# Substitutions in a minibinder against a Eubacteriales minor capsid protein

Target, a minor capsid protein from Eubacteriales: MMDILTLCNLIGDITKTKIYPIEFPDIEEQTLSKLELTTAMLEEGGLFDFTMEIGTKASNPKDAERLSIDIINKLHRKTDIEYEGYQIVLITADRPYPEHKEILEDGKHFYTCKFRTLACIM

Starting binder: NFSNSSYLSNLDDETVKHVIKPLKKHSKVNPKFKKLFEEFEKELKSSPGSTKELLVRFLKKVLKV

Predicted starting complex, target first:
């Protein structure tokens, strides 16, 4: 199983976006993105399937939406990526458009997008 | 509406072609996967018009879904 930090670094490299593991950091930035794993299964052949959820919050809702769409476009249907002993076979987005979830306590607009990822150990 | 494996059935034909390559690479380093992958390759050779169906069936078998 690829650990969350390695995954955040890989996704950050592909999307050219700083992606934080699990929780938004407590820092003053207009726009922040995080990544969570929601489902993972390791099978006997070293192939596994998991869901990534990337959440973005921003003071300007159009900024969060635009970044989320860019992340979707950069990740959707990526194949054959080798990174730090892992191979990403396939990344697919659930939808072509992010979901606005809520306005957070800090007043920022929170959008999410989900991806299914098929990967293996090299 | 969320299924464990439904995304596999919805792959487009272009993506299907690009997924086989990394799976073949993995078969070279994992003996158990190699055995299953070679069975898939045999089936594909016998029925080349069914690539997506065979790939999805193979992946569901390996992922046990």
């Amino acid at each position: 199983m690829m650990d969350i930090l390695t995954l955040c670094n890989l996704i950050g490299d592909i999307t050219k976006t700083k992606i934080y593991p699990i929780e938004f950091p407590d820092i003053e930035e207009q726009t922040l993105s995080k990544l969570e794993l929601t489902t993972a299964m390791l099978e006997e052949g070293g192939l596994f399937d998991f869901t990534m959820e990337i959440g973005t919050k921003a003071s300007n809702p159009k900024d969060a939406e635009r970044l989320s769409i860019d992340i979707i476009n950069k990740l959707h249907r990526k194949t054959d990526i080798e990174y730090e002993g892992y191979q990403i076979v396939l990344i697919t987005a659930d939808r072509p458009y992010p979901e606005h979830k809520e306005i957070l306590e800090d007043g920022k607009h929170f959008y999410t997008c989900k991806f299914r990822t098929l990967a293996c150990i090299m | 509406n969320f299924s464990n494996s439904s995304y596999l059935s919805n792959l487009d034909d272009e993506t299907v072609k690009h997924v086989i390559k990394p799976l073949k690479k993995h078969s070279k380093v994992n003996p158990k996967f190699k055995k299953l992958f070679e069975e898939f390759e045999k089936e594909l050779k016998s029925s080349p018009g069914s690539t997506k169906e065979l790939l999805v069936r193979f992946l569901k078998k390996v992922l046990k879904v």

All structures and outcomes described here were predicted computationally, and none was measured.

## L11K, F33L and K64S

The mutant carrying L11K, F33L and K64S ranked far worse than the starting binder, which remained the working design. Originally, Leu11 lay against target Leu90, Phe33 covered target Gly45 and Leu47, and Lys64 paired with target Glu44. Lost hydrophobic contact may have mattered, but the mutant could not be placed reliably.

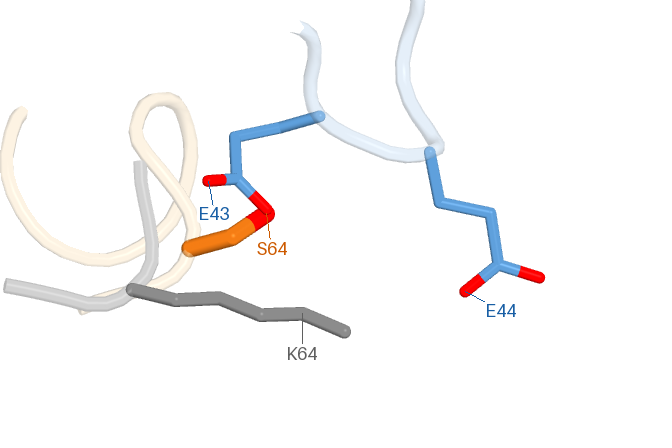
K64S laid onto the earlier pose near target Glu43 and Glu44, with the old side chain gray, the new one orange and target residues blue. Throughout, dashed lines are the polar contacts of just the one model drawn; some don't hold up in repeat predictions, and the text doesn't count them.

## Y7A, K25H and K64G

Together, Y7A, K25H and K64G were predicted to impair binding. Alanine removed Tyr7's hydrogen bond to target Asp49 and its packing against target Arg116. His25 lacked lysine's salt bridges to target Asp80 and Glu82, and Gly64 gave up the bridge to target Glu44.

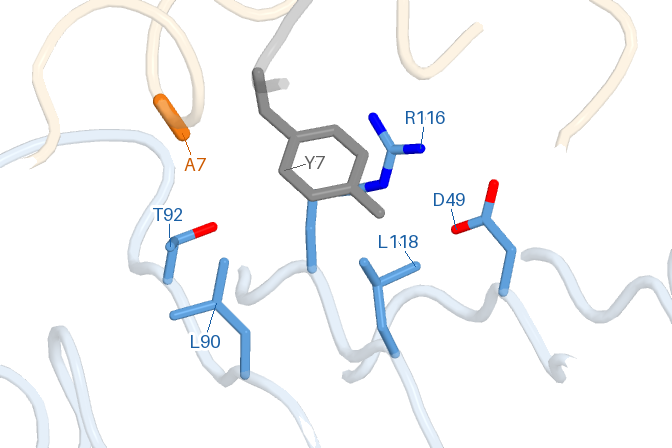
Y7A beside target Asp49, Thr92 and Arg116.

## P22V and K32D

The P22V and K32D mutant was inferior by the score. Val22 retained proline's contacts with target Asp80, Gln87 and Val89, but neighbouring binder Lys21 lost its salt bridge to Asp80, suggesting a shift in helix 2. The charge reversal at binder position 32 also removed a bridge to target Glu44.

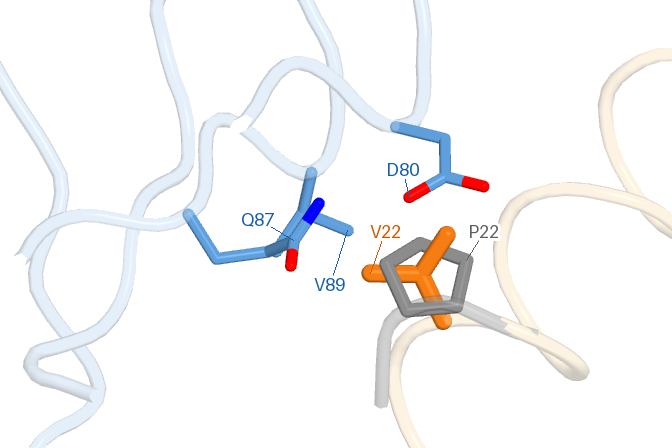
P22V beside target Asp80, Gln87 and Val89.

## N4Q and K25Q

Combining N4Q with K25Q made the design rank worse. Binder position 4 lost its backbone hydrogen bond to target Arg116. Gln25 hydrogen-bonded to target Gln87, perhaps a poor exchange for lysine's attraction to the target's acidic Asp80 and Glu82.

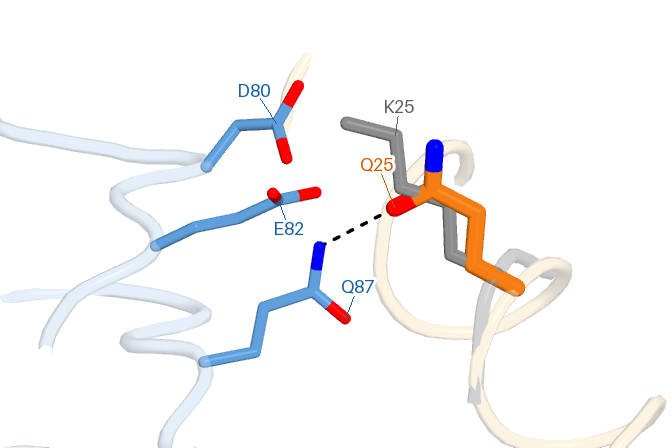
K25Q with target Asp80, Glu82 and Gln87.

## F2S and K64G

F2S and K64G were predicted to be tolerated, leaving the rank about level and the working design unchanged. Neither side chain at binder position 2 engaged the target consistently. Gly64 lacked the salt bridge to target Glu44, which therefore seemed dispensable, pointing to Y7A or K25H as the likelier liability in the earlier triple mutant.

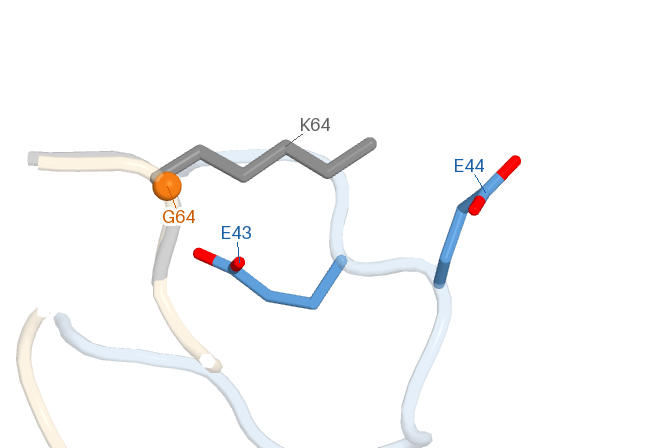
K64G near target Glu43 and Glu44.

## F2L and Y7R

The pair F2L and Y7R was predicted to be damaging. Leu2 found no lasting contact. Arg7 traded the hydrogen bond to target Asp49 for a salt bridge to target Asp94, but its positive charge sat near target Arg116, where repulsion may have offset the gain. Binder Phe33 also lost contact with target Leu47.

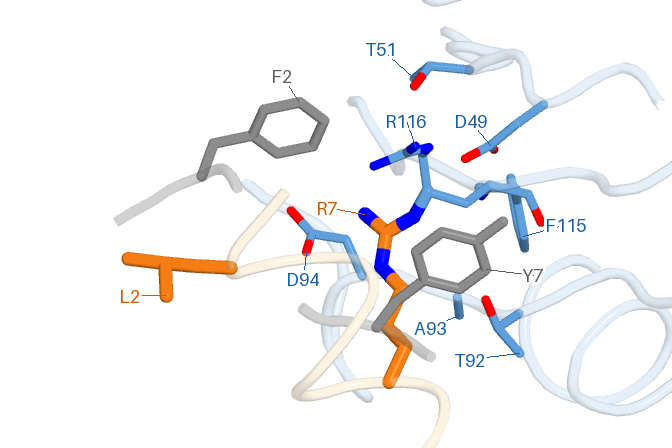
Y7R and F2L, with target Asp49, Thr92, Asp94 and Arg116.

## L23Y, K25I and N30L

With L23Y, K25I and N30L, the design ranked far worse. Leu23 had rested on the target's nonpolar Leu47 and Val89, where tyrosine may have been too bulky. Isoleucine could not reproduce Lys25's salt bridges, nor leucine Asn30's hydrogen bond to the target's Gly45 backbone. No dependable complex emerged to distinguish these explanations.

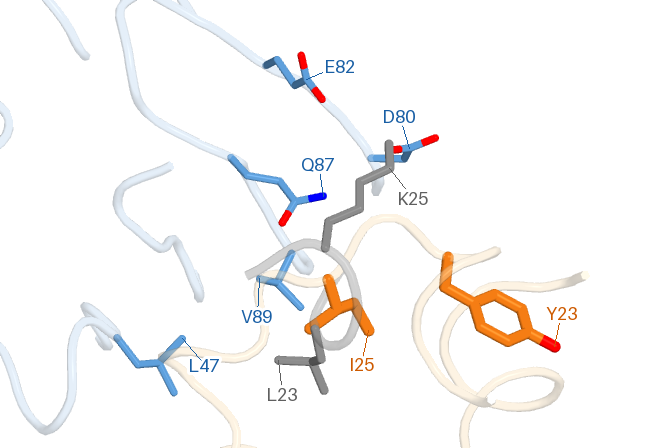
K25I and L23Y, with target Leu47, Asp80, Glu82 and Val89.

## K25R, N30R and V62I

K25R, N30R and V62I were predicted to impair binding severely, and the binder's placement became uncertain. Arg25 preserved the charge that had faced target Asp80 and Glu82, and Ile62 the hydrophobic character that had met target Leu47. Replacing Asn30, the partner of target Gly45, was the least conservative substitution and thus a plausible cause.

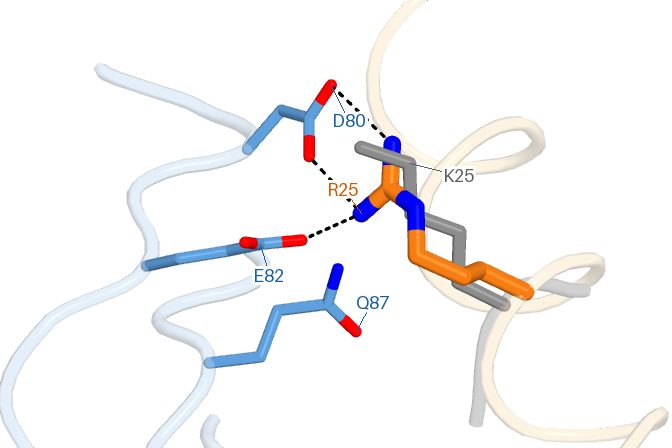
K25R with target Asp80, Glu82 and Gln87.

## H18Q and V62A

The H18Q and V62A mutant ranked better and became the working design. Gln18 lay against target Thr79 as histidine had, while the smaller Ala62 only grazed target Leu47. New hydrogen bonds joined binder Asn30 to the target's Glu44 backbone, and the binder's Val65 backbone to those of target Glu44 and Gly45. Alanine may have let the binder's end approach this loop, although neither substitution was tested alone.

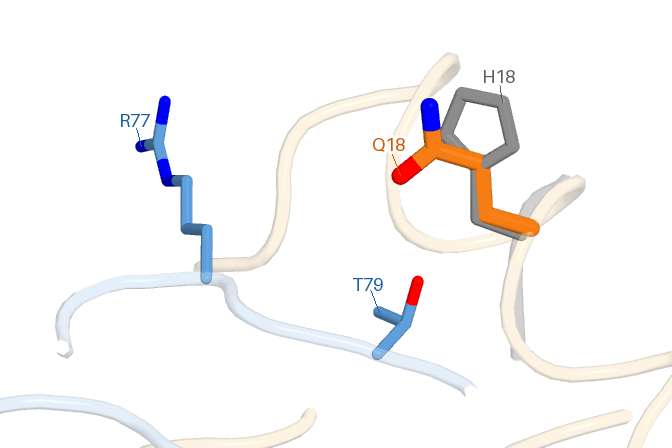
H18Q beside target Arg77 and Thr79.

## S5V and H26Y

S5V and H26Y were predicted to improve binding, and both were carried forward. Val5 brushed target Asp49 and Arg116, where serine had made no stable contact. Tyr26 kept the hydrogen bond to the target's Gly45 backbone, lost that to Ile121, and added target Met122 to its contacts with Gly46 and Cys120. The larger ring may have covered this surface more fully.

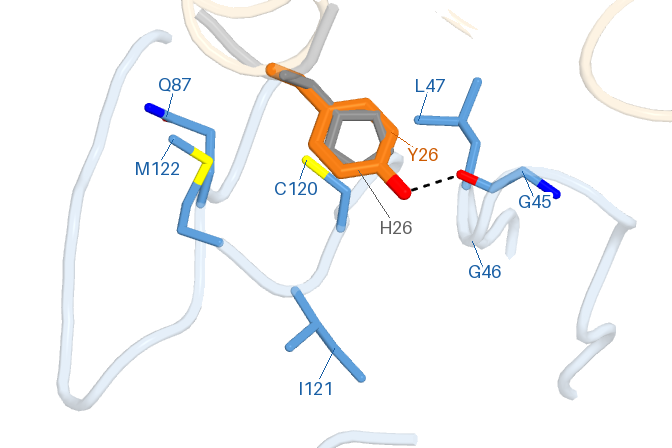
H26Y among target Gly45, Gly46, Cys120, Ile121 and Met122.

## L23I, Y26L and L63S

The combination of L23I, Y26L and L63S was inferior by the score to the new working design. Ile23 scarcely reached target Val89, and Ser63 lost most of leucine's contact with target Glu43, Leu47 and Asp49. Leu26 still met target Cys120 and Met122, but had no polar group to bond with target Gly45.

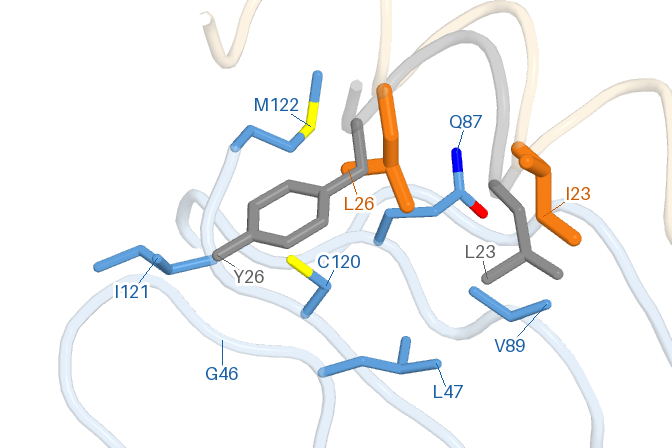
Y26L and L23I, with target Val89, Cys120 and Met122.

## L8Y and D12Y

Introducing L8Y and D12Y gave a mutant that ranked worse. Leu8 had only skimmed target Leu90, whereas Tyr8 rested against it and hydrogen-bonded to target Asp49. Tyr12 touched target Arg77 but could not replace aspartate's salt bridge, a loss that may have outweighed the added contacts.

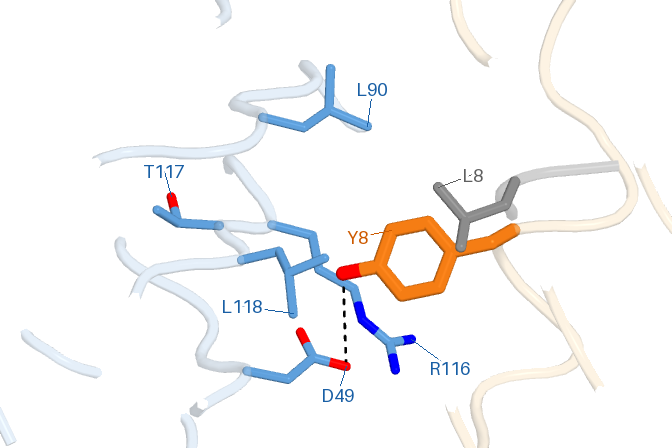
L8Y near target Asp49 and Leu90.

## N4D and P22T

N4D with P22T was predicted to be highly damaging. Despite its complementary charge, Asp4 lost the backbone hydrogen bond to target Arg116. Thr22 stayed against target Gln87 and Val89 but left Asp80. As in the Val22 mutant, binder Lys21 lost its salt bridge, suggesting that proline helped position it.

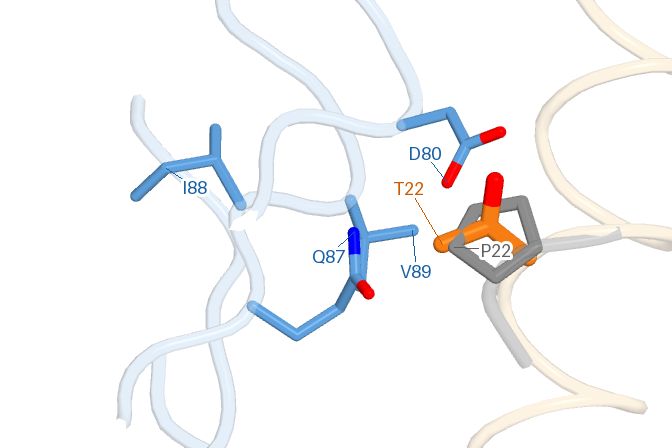
P22T beside target Asp80, Gln87 and Val89.

## N4H and Q18L

The N4H and Q18L mutant ranked about level with the working design and was not adopted. His4 preserved the backbone hydrogen bond to target Arg116 and reached target Met41. Leu18 added contacts with target Arg77 and Leu90 and a backbone hydrogen bond to target Thr79. Why these gains brought no advantage was unclear.

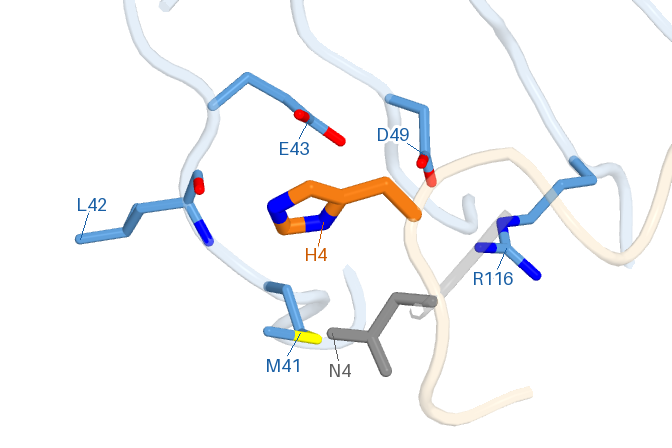
N4H near target Met41 and Arg116, with the old binder laid onto the new pose.

## L11V and Y26Q

By the score, the mutant bearing L11V and Y26Q was far inferior. Binder position 11 was marginal to the interface before and after. Gln26 retained target Cys120 and switched its hydrogen bond from the target's Gly45 backbone to that of Ile121. It no longer covered target Gly46 or Met122, so the missing ring was the likelier cause.

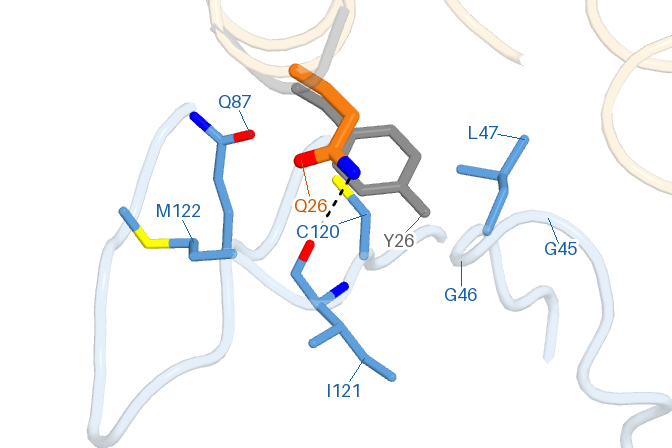
Y26Q among target Gly45, Gly46, Cys120, Ile121 and Met122.

## N4W and N30M

N4W and N30M together ranked far worse, and yielded no trustworthy arrangement of the complex. Bulky Trp4 may have disturbed the backbone bond to target Arg116. Methionine could not supply Asn30's hydrogen bond to target Gly45, and the result echoed those of the Leu30 and Arg30 mutants.

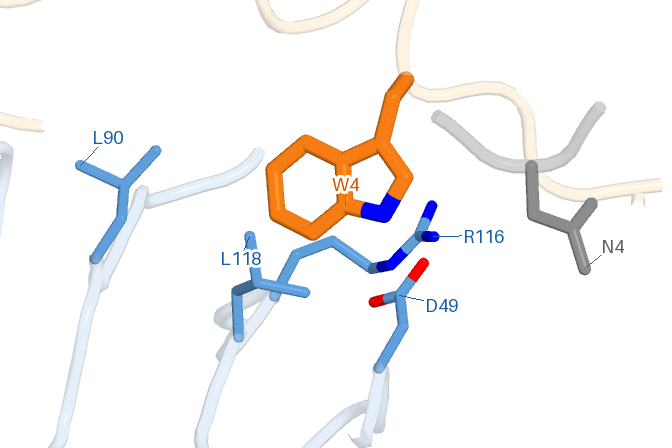
N4W laid onto the earlier pose near target Asp49 and Arg116.

## Y7L and D12Q

Y7L and D12Q were predicted to impair binding greatly. Leu7 kept tyrosine's contact with target Arg116 but not with Thr92, and binder Asn4 lost its backbone bond to that arginine. Neutral Gln12 made only slight contact with target Arg77, in place of a salt bridge.

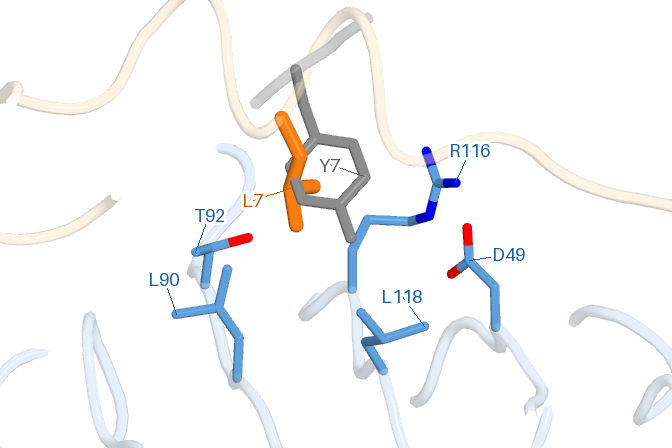
Y7L beside target Thr92 and Arg116.

## S9K, A62V and V65Q

The substitutions S9K, A62V and V65Q were predicted to be advantageous and entered the working design. Lys9, like serine, had no persistent target contact, and Gln65 exchanged a glancing contact with target Glu44 for one with Asp49. Restored Val62 settled against target Gly45 and Leu47, while binder Lys64 regained its bridge to target Glu44. Fuller packing may have helped, which cast doubt on alanine's role in the earlier gain.

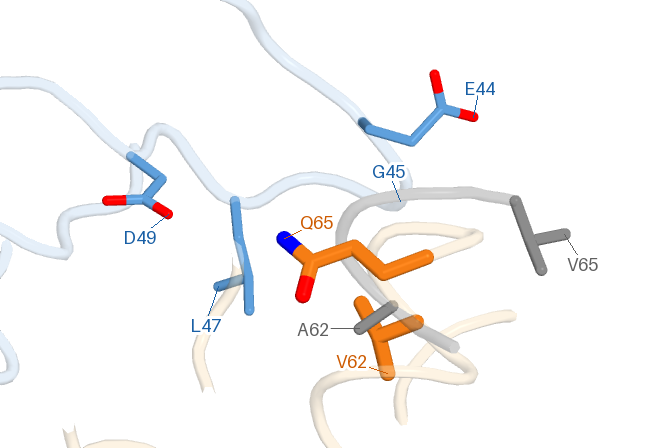
A62V and V65Q, with target Glu44, Gly45, Leu47 and Asp49.

## The final design and what the predictions favored

The best design overall carried S5V, S9K, H18Q, H26Y and V65Q. It ranked far better than the start, and its interface was predicted with confidence.

Final binder: NFSNVSYLKNLDDETVKQVIKPLKKYSKVNPKFKKLFEEFEKELKSSPGSTKELLVRFLKKVLKQ

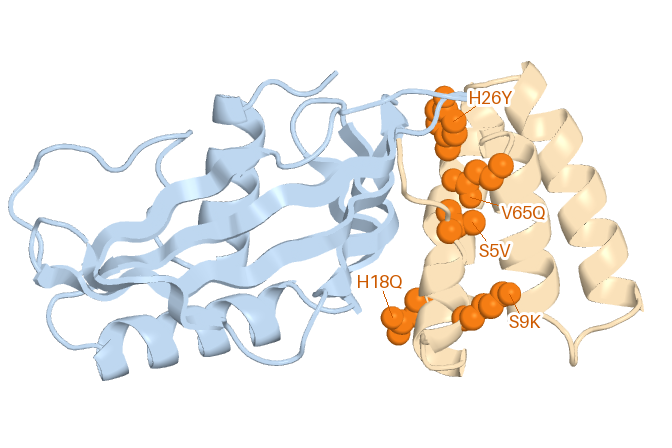
The final complex, with the target pale blue, the binder pale orange and side chains that differ from the start as orange spheres.

The predictions favored an interface built around binder helix 2, although substitutions always came in groups, so individual preferences remained inferences. Nonpolar Val19, Pro22 and Leu23 covered the target strand bearing Val89 and Leu90, while Lys21 met target Asp80 and Lys25 bridged Asp80 and Glu82. Binder position 26 did best with an aromatic hydrogen-bond donor: tyrosine covered target Cys120 and Met122 and, in the final model, bonded to the target's Gly46 backbone.

Outside that helix, the favored binder offered Tyr7 to target Thr92 and Arg116, a backbone hydrogen bond from position 4 to the same arginine, and acidic Asp12 to target Arg77. Hydrophobic Phe33 and Val62 lay against target Leu47, and Leu59 against target Leu118.

The predictions argued against removing the binder's rings at positions 7 and 26, neutralizing Asp12 or Lys25, or replacing Pro22. They also favored keeping Asn30, although it was not among the final contacts, because every mutant lacking it ranked far worse. Extra contacts alone did not ensure a better rank.